# Reshaping a nanobody against a winged helix-turn-helix domain

The surface this nanobody covers runs from a pair of helices, across a short loop, onto neighboring strands, with a largely nonpolar center and charged edges. It belongs to a winged helix-turn-helix domain-containing protein from Sphaerotilaceae. All structures and binding effects described here are computed, not measured.

Target: MHQEKRTTPEKEAALKALRNEFIGTDAGTQGQRALAALRLFPLTTFELSRCLDVYHPPARIKELRQAGHNIVTLRETVTTEAGVKHSLGKYVLLREAGEERAA

Starting nanobody: QVQLVETGGGLVQAGGSLRLSCVASGGSFRVISMGWFRQAPGKERDFVAGIRLGSGKTYYQDSVKGRFTISRDNAKNTVYLQMNSLKPEDTAVYYCKAQAISLVDRGVLVEVWGRGTLVTVSS

The predicted pose of the binder on its target:
């Protein structure tokens, strides 16, 4: 996976610390880890799998969207070690289900 | 380039209070969320508190609930962390983190950490 270097050590550490707050391998717990991290970070599928132990990231994101969370995919351009530019999609939580809209 | 600058750290006695500030500047962006993380000696960087800038909804690590309050001043692009009833275990470097969308680069994501500010709580 040539994209592994795009997660900074600081972000990796923060994500793994969040992972440890939600122990379990079931889909519900994986969704809880994903949501907790999305409140503060955009996330790639790689970050979800490697840092948060979310084993099928698109499926968990679909479930979160079905629960009413407004999660979009935005892009970030990254440059590989070979100098090649790639468009990298990241999930972004724009609004959590039940989050109050402006009054 | 978006930059975050933390201020307000220092040495304080157990039971005391500090207020941290984090100012976001540099460029055209819409901030989605900001948060505070901390890293104690020998430990990993850990979540403390976060705020969603659109709604103002806040989130706290359980160990700081009732003692710490995160707040915002959108006019100043600033978030605050009011830390009360400080304990020696709160000693750490406190980092501000922001998640934003660039208005110049057609919705490209920006993630940024601040440099950190040291909080030392003596017994």
């Amino acid at each position: 996976m040539h994209q592994e270097k795009r997660t900074t050590p600081e972000k990796e550490a923060a994500l793994k610390a969040l992972r440890n707050e939600f122990i379990g391998t079931d889909a519900g717990t994986q969704g809880q880890r994903a949501l907790a991290a999305l409140r503060l970070f955009p996330l790639t599928t790689f970050e979800l799998s490697r840092c948060l132990d979310v084993y099928h990231p698109p499926a968990r994101i679909k479930e979160l969207r079905q629960a009413g969370h407004n999660i979009v995919t935005l892009r970030e351009t990254v440059t590989t070690e070979a100098g090649v530019k790639h468009s990298l999609g990241k999930y972004v939580l724009l609004r959590e289900a039940g989050e109050e809209r402006a009054a | 380039q978006v930059q975050l600058v933390e201020t307000g750290g220092g040495l304080v006695q157990a039971g005391g209070s500090l207020r941290l500030s984090c100012v976001a500047s540099g460029g055209s962006f819409r901030v989605i969320s900001m948060g505070w993380f901390r890293q104690a000696p020998g430990k990993e960087r850990d979540f403390v508190a976060g705020i969603r800038l659109g709604s103002g909804k806040t989130y706290y690590q359980d160990s700081v609930k009732g003692r710490f309050t995160i707040s915002r001043d959108n006019a100043k692009n600033t978030v605050y962390l009011q830390m009360n009833s400080l304990k020696p275990e709160d000693t750490a470097v406190y980092y501000c983190k922001a998640q934003a969308i660039s208005l110049v680069d057609r919705g490209v994501l920006v993630e940024v950490w601040g440099r950190g500010t040291l909080v030392t709580v003596s017994s």

Numbering is sequential along each chain, with no antibody scheme. Each candidate is built on, and compared with, the best design so far.

## Leu109Val

Leu109, in the binder's CDR3, rests against the target's Pro42, Leu74, Lys90 and Val92. With valine there, predicted affinity rises. The same neighbors stay in contact, so the shorter side chain may simply fit more comfortably. Val109 is carried forward.

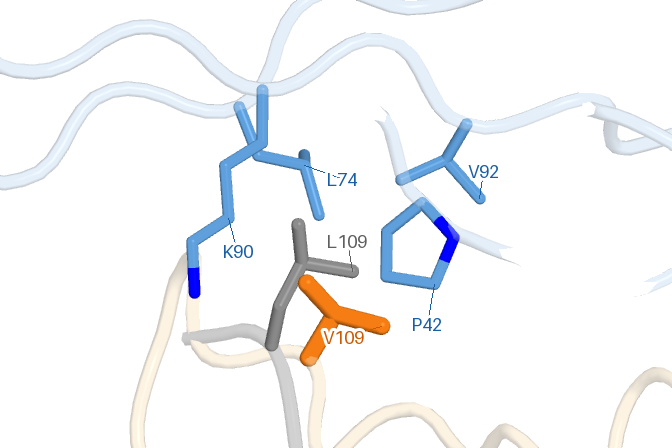
Leu109Val beside target Pro42, Leu74, Lys90 and Val92, with the old side chain gray, the new one orange and target residues blue. These views use one predicted model apiece and draw its polar contacts as dashes; some don't hold up in repeat predictions, and the text doesn't count them.

## Ser33Thr, Gly50Ala and Tyr59Asp

Ser33 in CDR1 hydrogen-bonds to the backbone of target Arg39. In CDR2, Gly50 grazes target Leu40, while Tyr59 lies against Arg39 and hydrogen-bonds to Glu96. Predicted binding is sharply reduced, and no reliable pose emerges. Crowding near Leu40 or loss of the aromatic ring could be responsible.

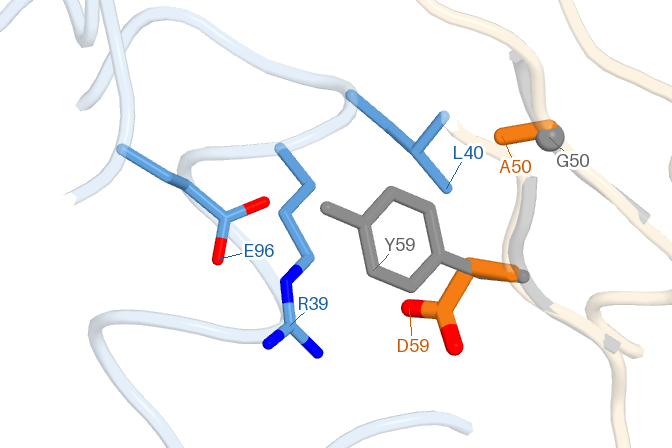
Tyr59Asp and Gly50Ala, laid onto the earlier pose, near target Arg39, Leu40 and Glu96.

## Tyr59Phe

This substitution removes only the hydroxyl through which Tyr59 bonds to target Glu96. Predicted binding is essentially unchanged. Phenylalanine still meets Arg39 and also reaches Leu40, suggesting that the ring matters more than that bond. Tyrosine stays.

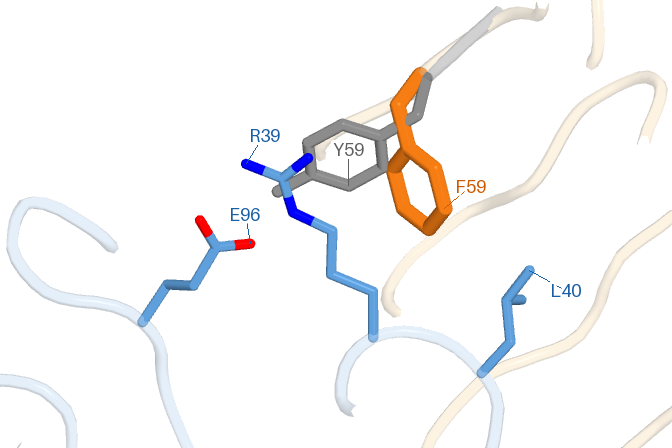
Tyr59Phe with target Arg39, Leu40 and Glu96.

## Gly107Ala

Gly107, in CDR3, only brushes target Leu74. Alanine leaves predicted affinity about level and is not kept. It skims Leu74 and Arg75, probably burying too little surface to matter.

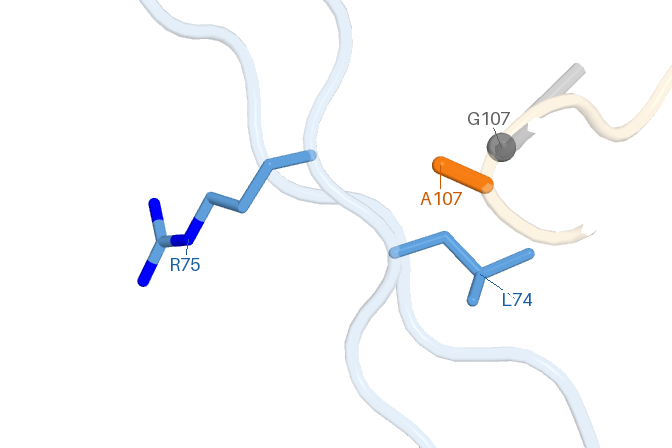
Gly107Ala near target Leu74 and Arg75.

## Leu53Ala

Leu53, in CDR2, has no consistent contact with the target. Trimming it is expected neither to help nor to hurt. Alanine is equally detached, although binder Gly54 gains a backbone hydrogen bond with target Ala102. Leucine remains.

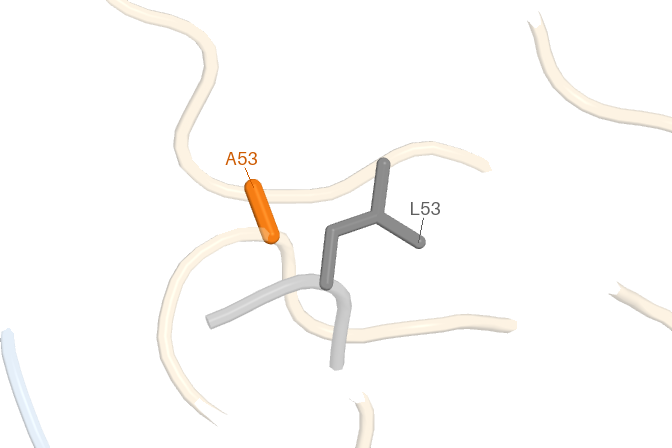
Leu53Ala, with no target residue close enough to draw.

## Glu111Tyr

In CDR3, Glu111 leans on target Lys11 and Pro42 and forms a salt bridge with the lysine. Predicted affinity holds steady with tyrosine. The ring adds contacts with Phe41 and Glu76, and binder residues 107 and 109 gain backbone bonds to target Arg75, perhaps offsetting the lost bridge. Glutamate is retained.

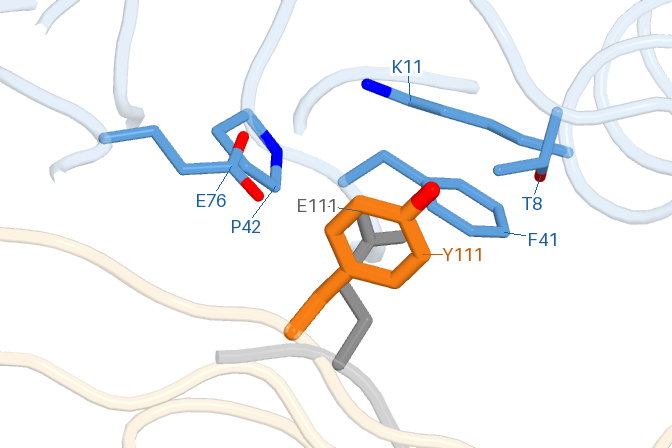
Glu111Tyr among target Thr8, Lys11, Phe41, Pro42 and Glu76.

## Val109Tyr

Val109 sits among the target's Pro42, Leu74, Lys90 and Val92. Tyrosine is predicted to destabilize the complex severely, leaving no trustworthy pose. Since valine also outperforms leucine, the space here is probably tight.

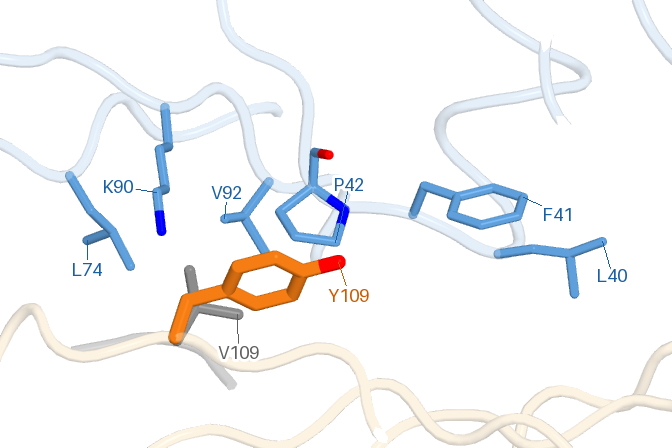
Val109Tyr, laid onto the earlier pose, with target Leu40, Phe41, Pro42, Leu74, Lys90 and Val92.

## Ile32Leu, Gln99Leu and Gly107Leu

Ile32 in CDR1 lightly touches target residues 92 to 94, and Gly107 brushes Leu74. Gln99 in CDR3 contacts target Leu40, Phe41 and Pro42 and hydrogen-bonds to the Leu38 backbone. Predicted affinity increases, and all three substitutions are carried forward.

Leu32 remains peripheral, Leu99 keeps Phe41 and Pro42 but gives up the hydrogen bond, and Leu107 settles against Leu74 and Leu94. Binder Ile101 also reaches Leu94, and Tyr59 bonds to Arg39. Better nonpolar coverage is a plausible explanation, though no single substitution can be credited.

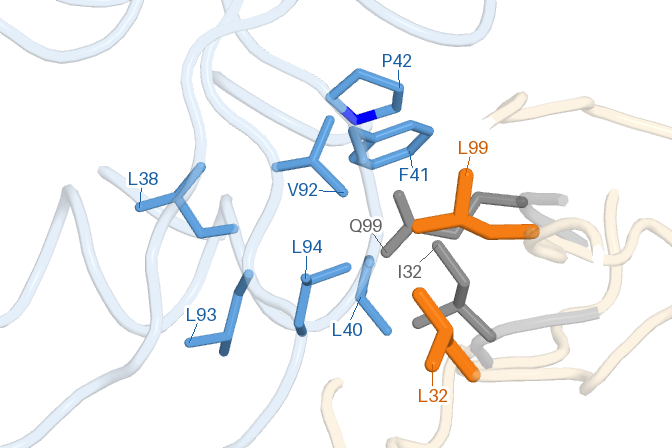
Gln99Leu and Ile32Leu with target Leu38, Leu40, Phe41, Pro42, Val92, Leu93 and Leu94.

## Ile51Leu, Arg52Asn and Ser55Asp

Within CDR2, Ile51 grazes target Leu40, Arg52 lies along Arg39 and Leu93 and hydrogen-bonds to both backbones, and Ser55 bonds to Glu96. Predicted affinity falls steeply, with no dependable pose. Asparagine may be too short to bridge those backbones, and aspartate could repel Glu96.

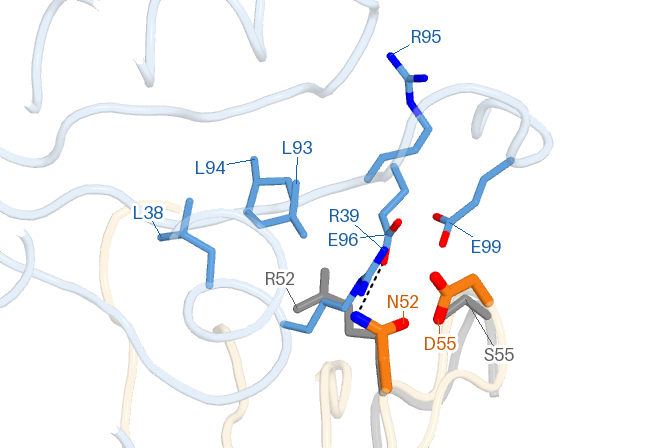
Arg52Asn and Ser55Asp near target Leu38, Arg39, Leu93, Leu94, Arg95, Glu96 and Glu99.

## Ile51Leu, Lys57Arg and Leu99Ile

Ile51 skirts target Leu40, Lys57 in CDR2 rests on Arg39, and Leu99 covers Phe41 and Pro42. Predicted binding is about the same, so none of the substitutions is adopted. Leu51 still barely meets Leu40, Arg57 lies against the like-charged Arg39, and Ile99 keeps only Pro42. Because Leu51 is tolerated here, the previous candidate's loss more likely arises at 52 or 55.

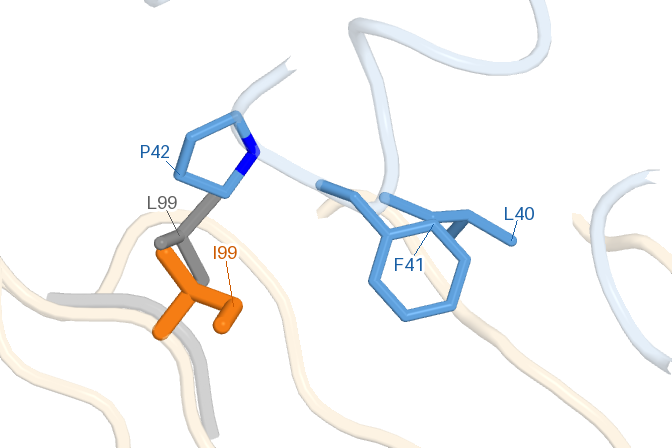
Leu99Ile beside target Leu40, Phe41 and Pro42.

## Ser33Glu

Ser33 now touches target Leu40 and hydrogen-bonds to the backbones of Arg39 and Leu40. Glutamate is expected to hurt badly. It still touches Leu40 but makes neither bond, and binder Ile101 and Leu107 lose Leu94. The site probably suits a small hydrogen-bond donor, and a longer, charged side chain may disturb the fit.

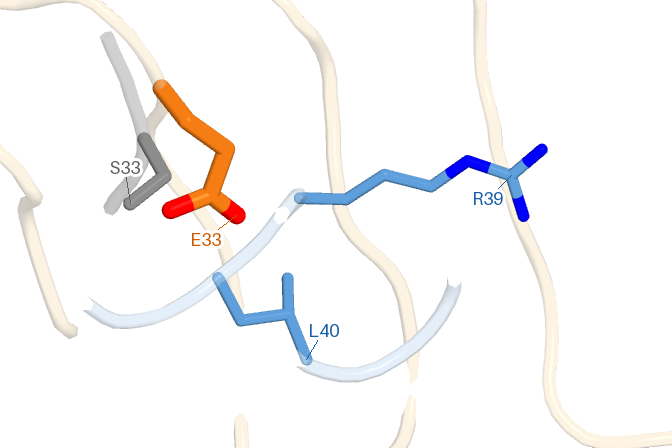
Ser33Glu against target Arg39 and Leu40.

## Ser55Tyr, Tyr59Arg and Leu99Glu

Ser55 bonds to target Glu96, and Leu99 covers Phe41 and Pro42. Tyr59 nestles among Leu18, Ala36, Arg39 and Leu40, hydrogen-bonding to the arginine. Predicted affinity decreases drastically, and the binder finds no convincing pose. Arginine beside Arg39, a carboxylate on nonpolar surface and extra bulk at 55 could each contribute.

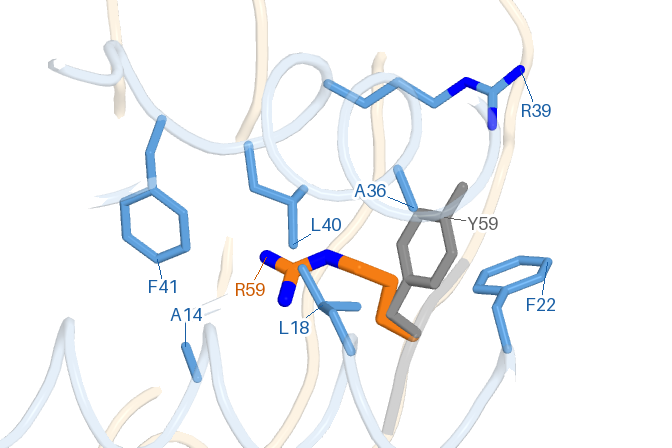
Tyr59Arg, laid onto the earlier pose, with target Ala14, Leu18, Phe22, Ala36, Arg39, Leu40 and Phe41.

## Leu99Phe

Leu99 lies over target Phe41 and Pro42. Phenylalanine makes no real difference to predicted affinity. It keeps both contacts and adds Val92, while binder Lys97 loses Phe41 and Leu107 loses Leu94. The position seems to accept varied hydrophobic shapes, and leucine stays.

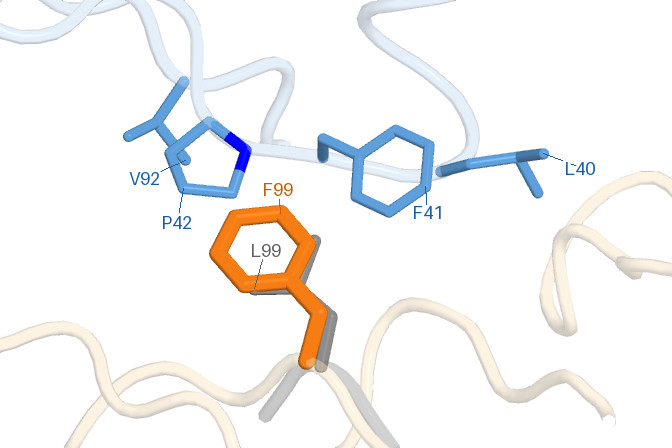
Leu99Phe with target Leu40, Phe41, Pro42 and Val92.

## Gly50Asp, Ile101Leu and Glu111Val

Gly50 just reaches target Leu40, while in CDR3 Ile101 contacts Leu94 and Glu111 contacts Pro42. Together, the substitutions are predicted to destabilize the complex greatly. Asp50 presses on Leu40, Leu101 only skims Leu74 and Leu94, and Val111 meets Phe41 and Pro42. Binder Leu107 and Val109 also lose contacts. A charge against Leu40 is a likely culprit, but it is not tested alone.

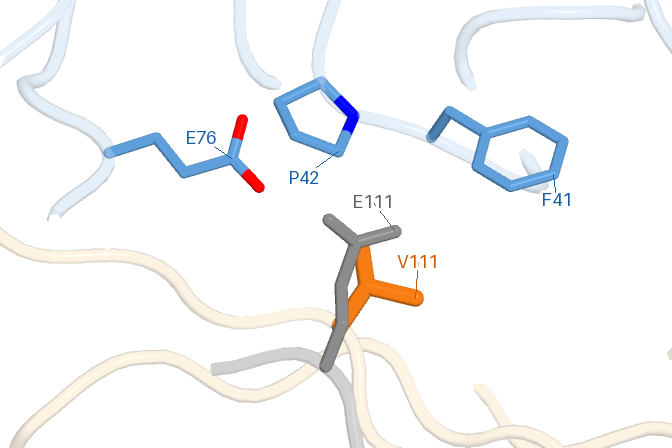
Glu111Val near target Phe41, Pro42 and Glu76.

## Leu53Ile

Leu53 still has no regular partner on the target. With isoleucine, predicted binding is effectively unchanged, and the substitution is set aside. Like alanine, it makes no lasting contact, so this side chain probably contributes little.

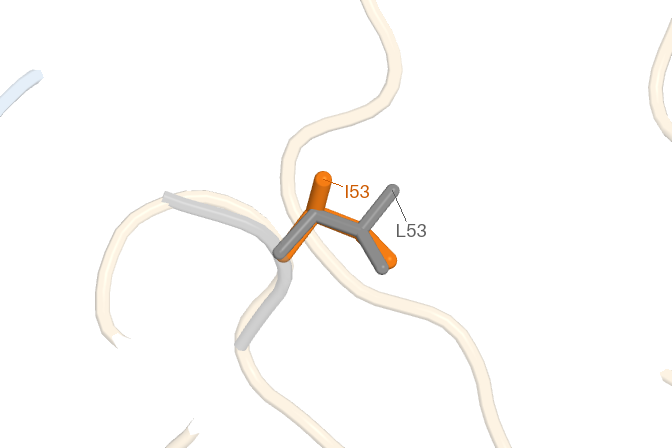
Leu53Ile, with no target residue within drawing range.

## Ile101Trp

Ile101 rests on target Leu94. Tryptophan is expected to make little difference and is not kept. It touches the same leucine while binder Leu107 loses that contact, so the larger ring apparently buys no useful coverage.

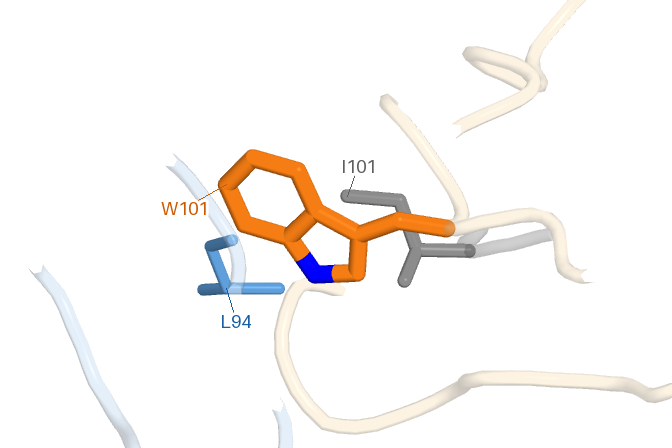
Ile101Trp beside target Leu94.

## What this target wants from a binder

The best design overall carries Ile32Leu, Gln99Leu, Gly107Leu and Leu109Val. Its predicted binding is greatly improved over the start, and its interface is modelled with confidence.

Final nanobody: QVQLVETGGGLVQAGGSLRLSCVASGGSFRVLSMGWFRQAPGKERDFVAGIRLGSGKTYYQDSVKGRFTISRDNAKNTVYLQMNSLKPEDTAVYYCKALAISLVDRLVVVEVWGRGTLVTVSS

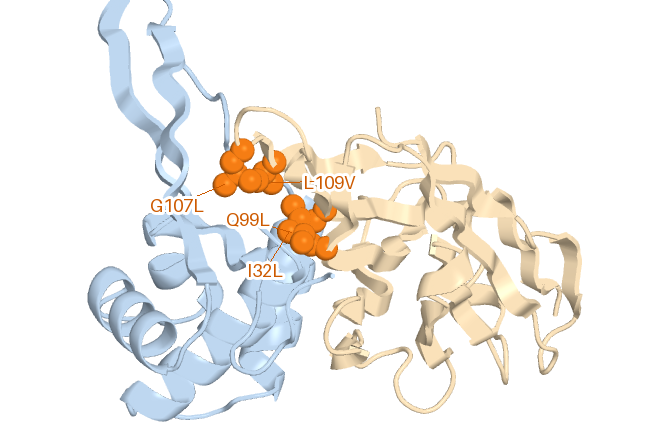
The final complex, target pale blue and binder pale orange, with side chains that differ from the start as orange spheres.

The predictions favor a hydrophobic CDR3 over the target's Phe41, Pro42, Leu74, Val92 and Leu94. That means a compact valine at binder position 109, with nonpolar side chains at 99, 101 and 107, although extra bulk at 99 or 101 gains nothing.

Around target Arg39 and Leu40, they favor keeping the binder's small Ser33, Gly50 and an aromatic ring at 59, with Arg52 bonding to the target backbone and Ser55 to Glu96. Framework residues Phe37, Phe47 and Trp113 cover the first helix but are never varied. Position 53 appears permissive, and 111 accepts tyrosine.

The clearest things to avoid are tyrosine at 109 and glutamate at 33. New charges at 50, 55, 59 or 99 also accompany large predicted losses, though only in combination with other substitutions.